# Fitting a minibinder to the loops of a DUF488 protein

This site on the DUF488 domain-containing protein from Bradyrhizobium posed a mixed chemical problem. Its loops placed aromatic rings, prolines and a methionine beside charged side chains and exposed backbone, so a binder had to cover greasy patches without leaving polar groups unpaired. All structures and binding outcomes here were computed, not measured.

Target sequence: MSRKSTADRVRIKRAYEPPTSEDGTRVLIDRLWPRGVMKANAAIDEWMKAIAPSTELRKWFGHSPERWPEFRRRYRSEIRQHPAELQRLRELAQDGPITLVYAAHDDAHNDAVVLRDLLLKRS

Starting minibinder, 89 residues: MTREEMIKALEEMLEKGEFVANIHYAIYQQMAPGASEELKALYRKAMDALLDEPPEEGEEPKEVIVKLSRPAYEAFKALNKKMIEELKQ

In the starting model, binder helix 2 lay against target P18, P19 and the stretch from G36 to A42. Helix 3 faced target R14, Y16, R35, H105 and D107, and the loop after it reached target W33 and K39. Each trial modified the working design, meaning the best so far, and was compared with it. Residues belong to the binder unless marked as the target's.

## Helix 3 and its neighbors

In trial 1, where L50->Y was made, predicted affinity fell steeply. L50 had rested against target R35 from helix 3, whereas the variant could not be placed reliably on the target. A rigid aromatic ring may have been too bulky for the space beside the arginine.

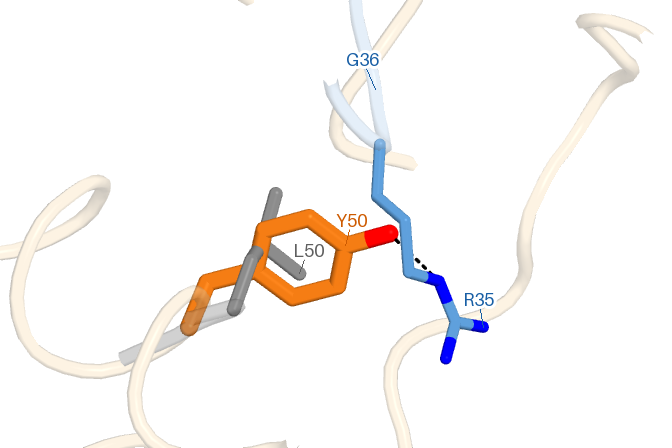
L50->Y beside target R35 and G36, with the old side chain gray, the new one orange and target residues blue. These views use one predicted model apiece and draw its polar contacts as dashes; some don't hold up in repeat predictions, and the text doesn't count them.

Trial 2's swaps, Y43->F and G58->Q, seemed to hurt predicted binding badly. Y43 had leaned on target Y16 and hydrogen-bonded to its backbone, while G58 in the loop only grazed target L32. No dependable binding mode emerged afterward. Phenylalanine lacks the hydroxyl for that bond and glutamine adds bulk to the loop, so either could have been responsible.

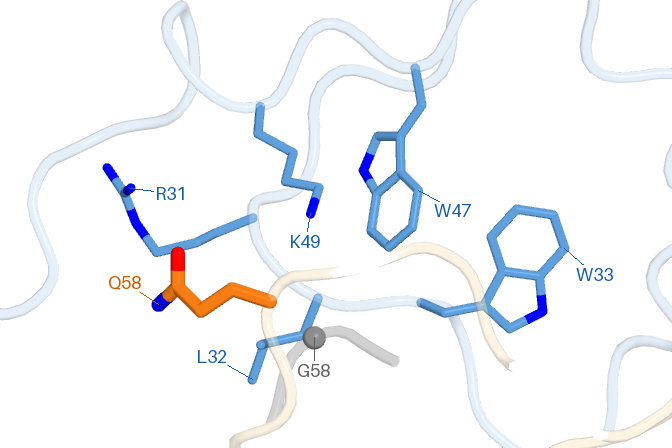
G58->Q with target R31, L32, W33, W47 and K49.

In trial 3, the D48->G variant's computed affinity was far below the working design's. D48 had formed a salt bridge with target R14 and touched target H105, and without it the binder's placement became uncertain. Glycine removed the charge and may also have loosened helix 3.

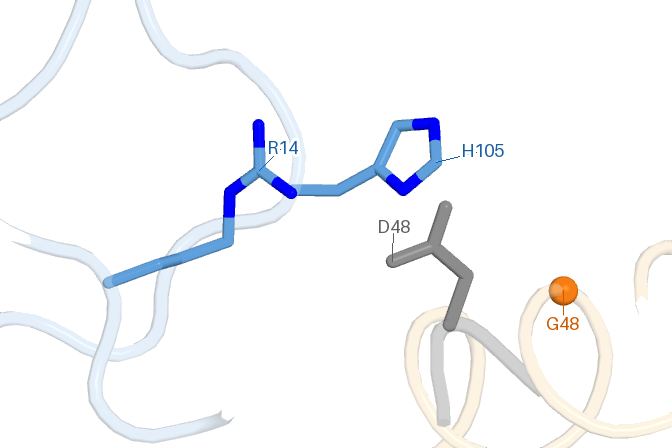
D48->G with target R14 and H105.

Trial 4 assessed M47->D, and the predicted verdict was severely detrimental. M47 had lain against target Y16, but the variant gave no trustworthy complex. A short, charged aspartate probably could not cover that ring and would have been costly to bury.

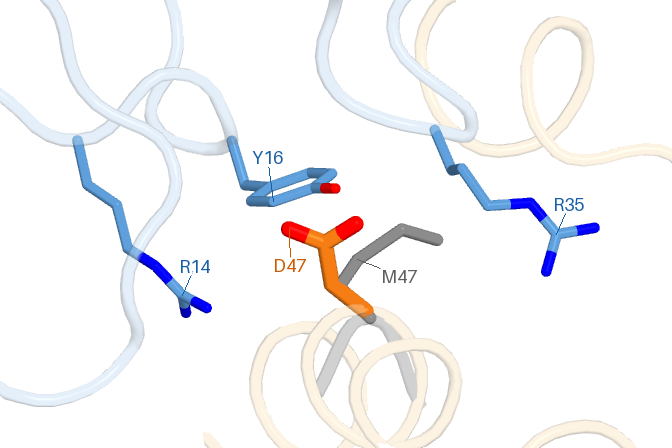
M47->D laid onto the earlier design's pose, with target R14, Y16 and R35.

With Q29->H and E53->D, trial 5 looked like a much worse binder than the working design in the prediction. Q29 on helix 2 had contacted target P18, P19 and N41, hydrogen-bonding to the N41 backbone, and loop residue E53 had paired with target R35. The variant's position was unresolved. Both swaps change the reach of a polar group, but their effects were not separated.

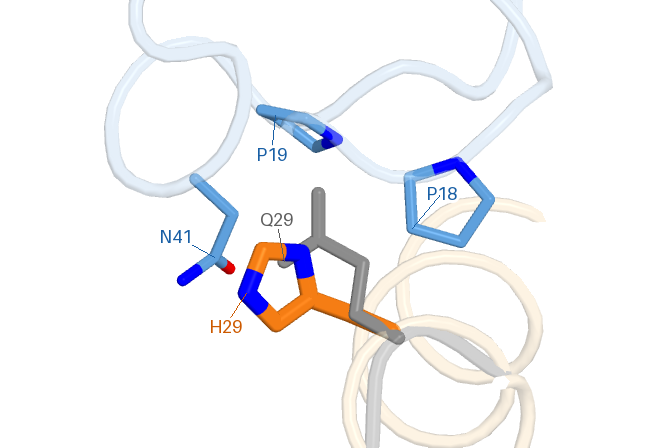
Q29->H with target P18, P19 and N41.

Where Y43->E was made, in trial 6, modelled affinity dropped sharply. Tyrosine's packing and backbone hydrogen bond at target Y16 gave way to an ill-defined complex. Glutamate has no ring and normally cannot donate a hydrogen bond, so it plausibly did neither job.

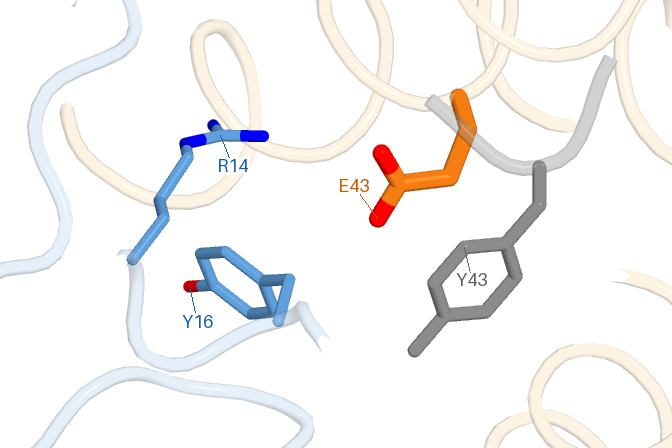
Y43->E with target R14 and Y16.

## The face of helix 2

The N22->I and E60->D swaps of trial 7 appeared to hurt predicted binding. I22 still touched target G36 and M38, as N22 had, but D60 in the loop gave up E60's contacts with target W33 and K39. Q29 also stopped packing against target N41, although E59 gained a salt bridge to target R35. The shorter loop side chain was a plausible cause, though isoleucine could not be cleared.

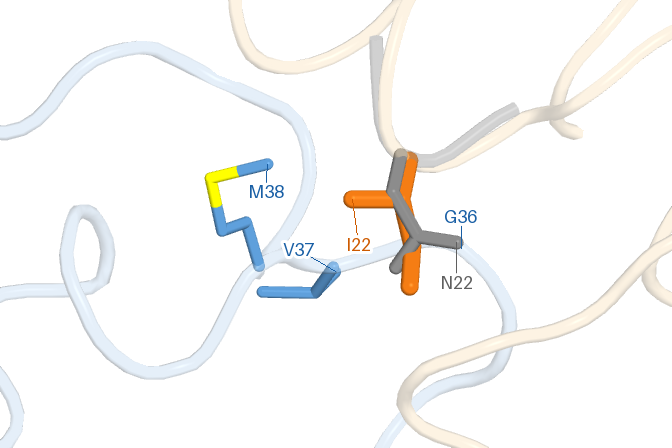
N22->I with target G36, V37 and M38.

In trial 8, the Y28->G variant's expected affinity was much lower than the working design's. Y28 had covered target P18, and the variant found no convincing fit. Aromatic rings pair well with proline, so glycine likely cost useful packing along with some helix stability.

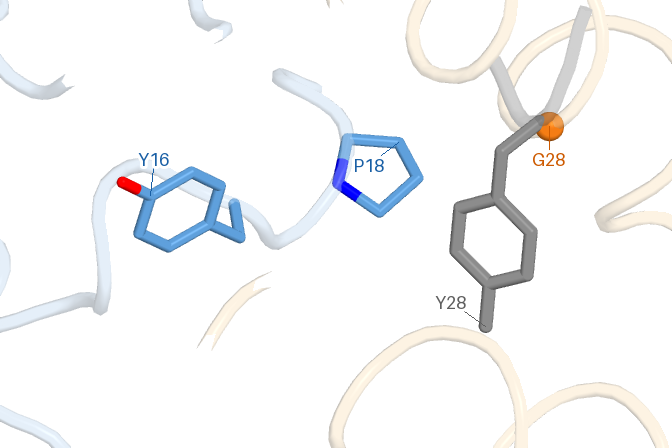
Y28->G laid onto the earlier design's pose, with target Y16 and P18.

For Y25->E in trial 9, the computed verdict was strongly detrimental. Y25 had nestled among target V37, M38, N41 and A42, while the glutamate variant could not be positioned with confidence. This partly nonpolar patch probably suited a broad ring better than a charge.

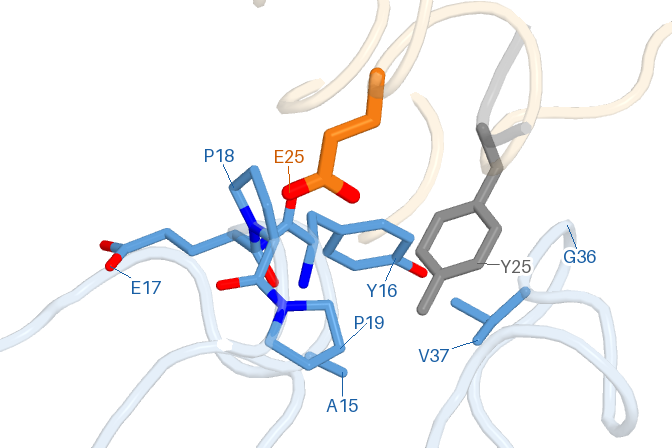
Y25->E with target A15, Y16, E17, P18, P19, G36 and V37.

## The loop after helix 3

Trial 10's G58->F variant looked like a worse binder than the working design when modelled. Glycine had only brushed target L32, and phenylalanine left the binding mode unclear. The large ring may have crowded the loop despite the hydrophobic surface nearby.

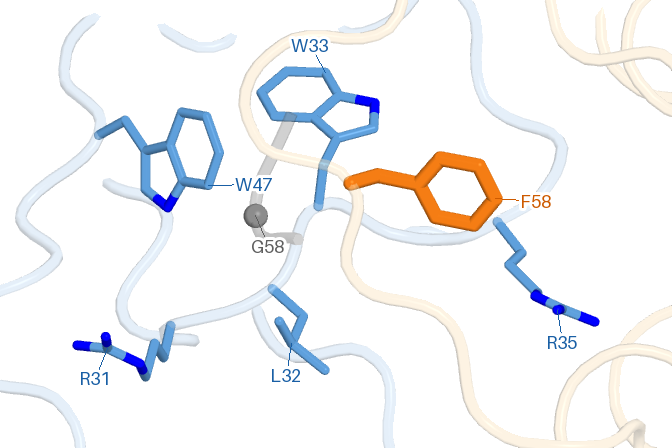
G58->F with target R31, L32, W33, R35 and W47.

Where G58->S was made, in trial 11, predicted affinity climbed greatly, and this variant replaced the start as the working design. Serine added only a glancing contact with target W33 to the one with target L32. Elsewhere, L51 gained packing against target A103 and P61 against target K39, while Y43 lost its hydrogen bond to target Y16. These contacts did not readily explain so large a gain. Perhaps a small side chain steadied the loop where phenylalanine or glutamine was too big.

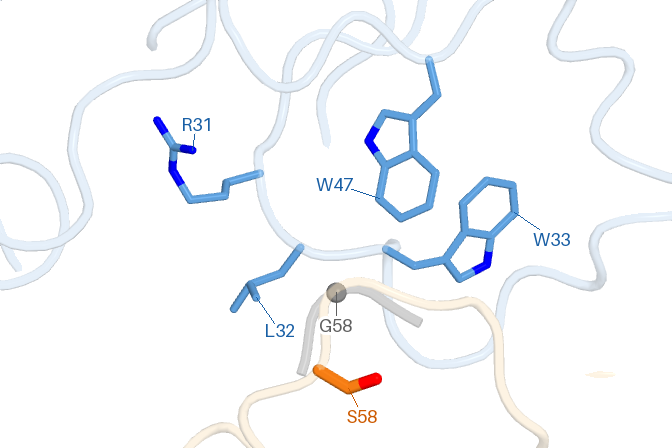
G58->S with target R31, L32, W33 and W47.

## The end of helix 3 and the middle of helix 2

Trial 12's D52->E swap seemed to do serious harm to predicted binding. D52 had only skimmed target R35, yet the glutamate variant had no reliable placement. The charge was unchanged, which pointed to length or shape, but the contacts offered no explanation.

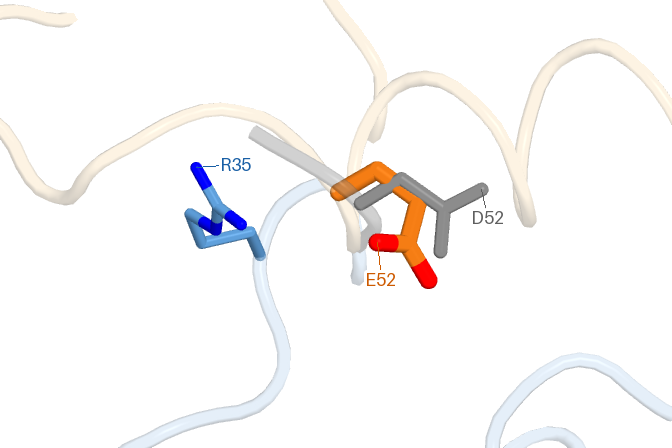
D52->E laid onto the earlier design's pose, with target R35.

In trial 13, the variant with Y25->F and D52->E had far lower computed affinity than the working design. F25 kept target V37 and N41 but traded target M38 for Y16, and E52 made no lasting contact. A26 lost its packing against target M38, as did Q29 against target N41, though Y43 regained its bond to target Y16. D52->E alone had fared very poorly, so the loss could not be pinned on phenylalanine.

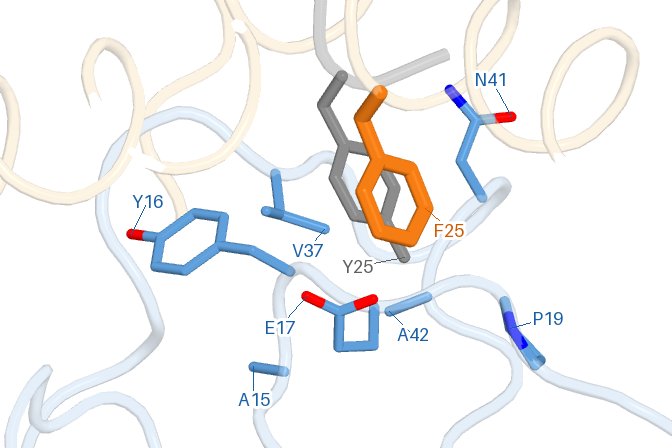
Y25->F with target A15, Y16, E17, P19, V37, N41 and A42.

Trial 14 combined A26->K with Y43->H, and the predicted verdict was detrimental. A26 had touched target M38, whereas K26 found no stable partner; H43 stayed against target Y16. N22, Y25 and Q29 lost packing against target G36, M38 and N41, respectively. New contacts joined A21 to target G36, R44 to target R14 and the D48 backbone to target H105. Lysine may have shifted helix 2, but neither swap was tested alone.

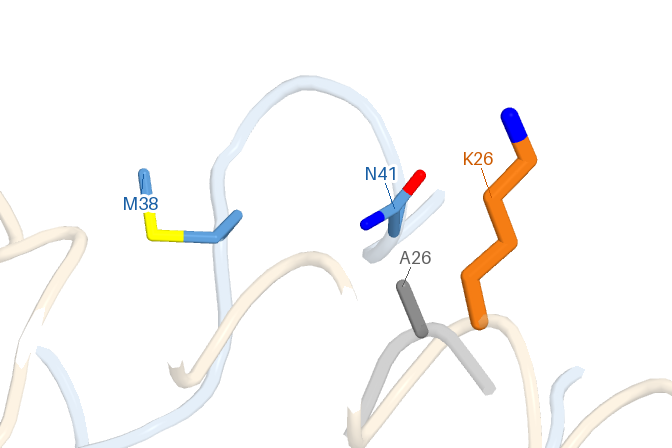
A26->K with target M38 and N41.

With L51->A and P54->D, trial 15 looked like a better binder in the prediction and became the working design. L51 had packed against target Y16 and A103, whereas A51 only grazed these and target R14 and H105. D54 lay at the edge of contact with target R58 and K59, whose positive charges may have attracted it. Backbone hydrogen bonds from residues 50, 51, 53 and 54 to target R35 disappeared, as did Q29's contact with target P19. In exchange, E53 formed a salt bridge with target R35, and Y25 and Y43 bonded to the backbones of target N41 and Y16, respectively. The interface appeared to have resettled, and neither swap could take sole credit.

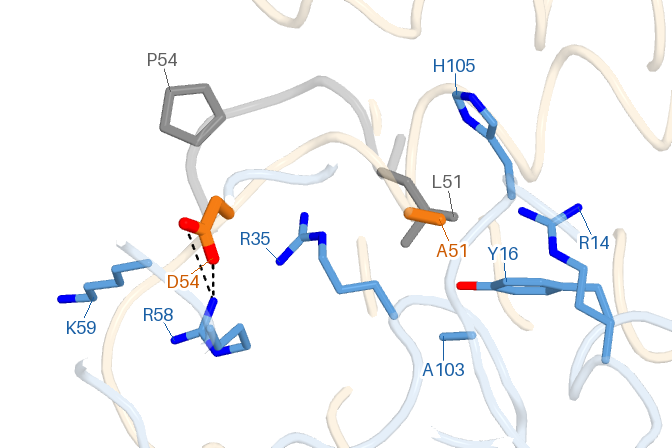
L51->A and P54->D with target R14, Y16, R35, R58, K59, A103 and H105.

Where Y25->F and D52->E were made on this new working design, in trial 16, predicted affinity fell. F25 again traded target M38 for Y16, and now also lost tyrosine's hydrogen bond to the target N41 backbone. E52 kept D52's packing against target H105 but not its hydrogen bond. Either missing bond could have contributed.

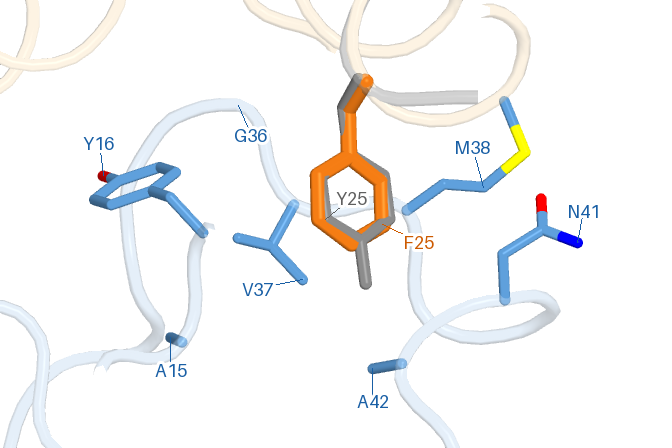
Y25->F with target A15, Y16, G36, V37, M38, N41 and A42.

## The whole interface

The best design came from trial 15 and carried G58->S, L51->A and P54->D. It was predicted to bind far better than the start, with a confidently modelled interface.

Final sequence: MTREEMIKALEEMLEKGEFVANIHYAIYQQMAPGASEELKALYRKAMDALADEDPEESEEPKEVIVKLSRPAYEAFKALNKKMIEELKQ

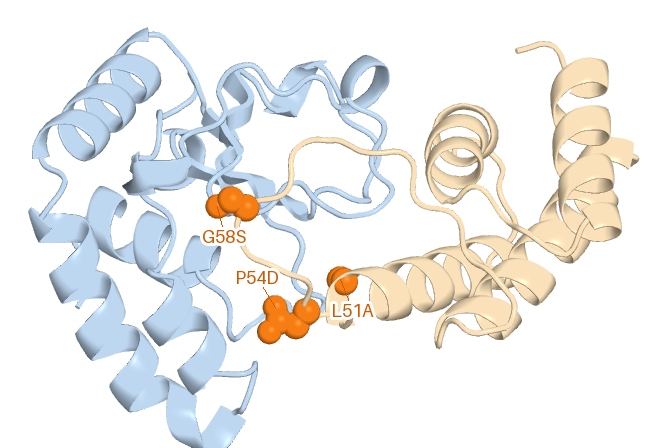
The final complex, with the target pale blue, the binder pale orange and side chains that differ from the start as orange spheres.

On helix 2, the predictions favored tyrosine at 25, covering target V37 and M38 and bonding to the target N41 backbone, and a ring at 28 against target P18. A small residue at 26 and glutamine at 29 were supported only by paired swaps. On helix 3, they favored Y43 and nonpolar M47 against target Y16, an acid at 48 for target R14, leucine at 50 beside target R35, and the short aspartate at 52 near target H105. In the loop, the favored design used E53 to pair with target R35, P61 to cover target W33 and a small serine at 58, while A51 and D54 were favored as a pair.

The predictions argued against acids at packing positions 25, 43 and 47, glycine at 28 or 48, bulky rings at 50 or 58, and lengthening the acid at 52 to glutamate.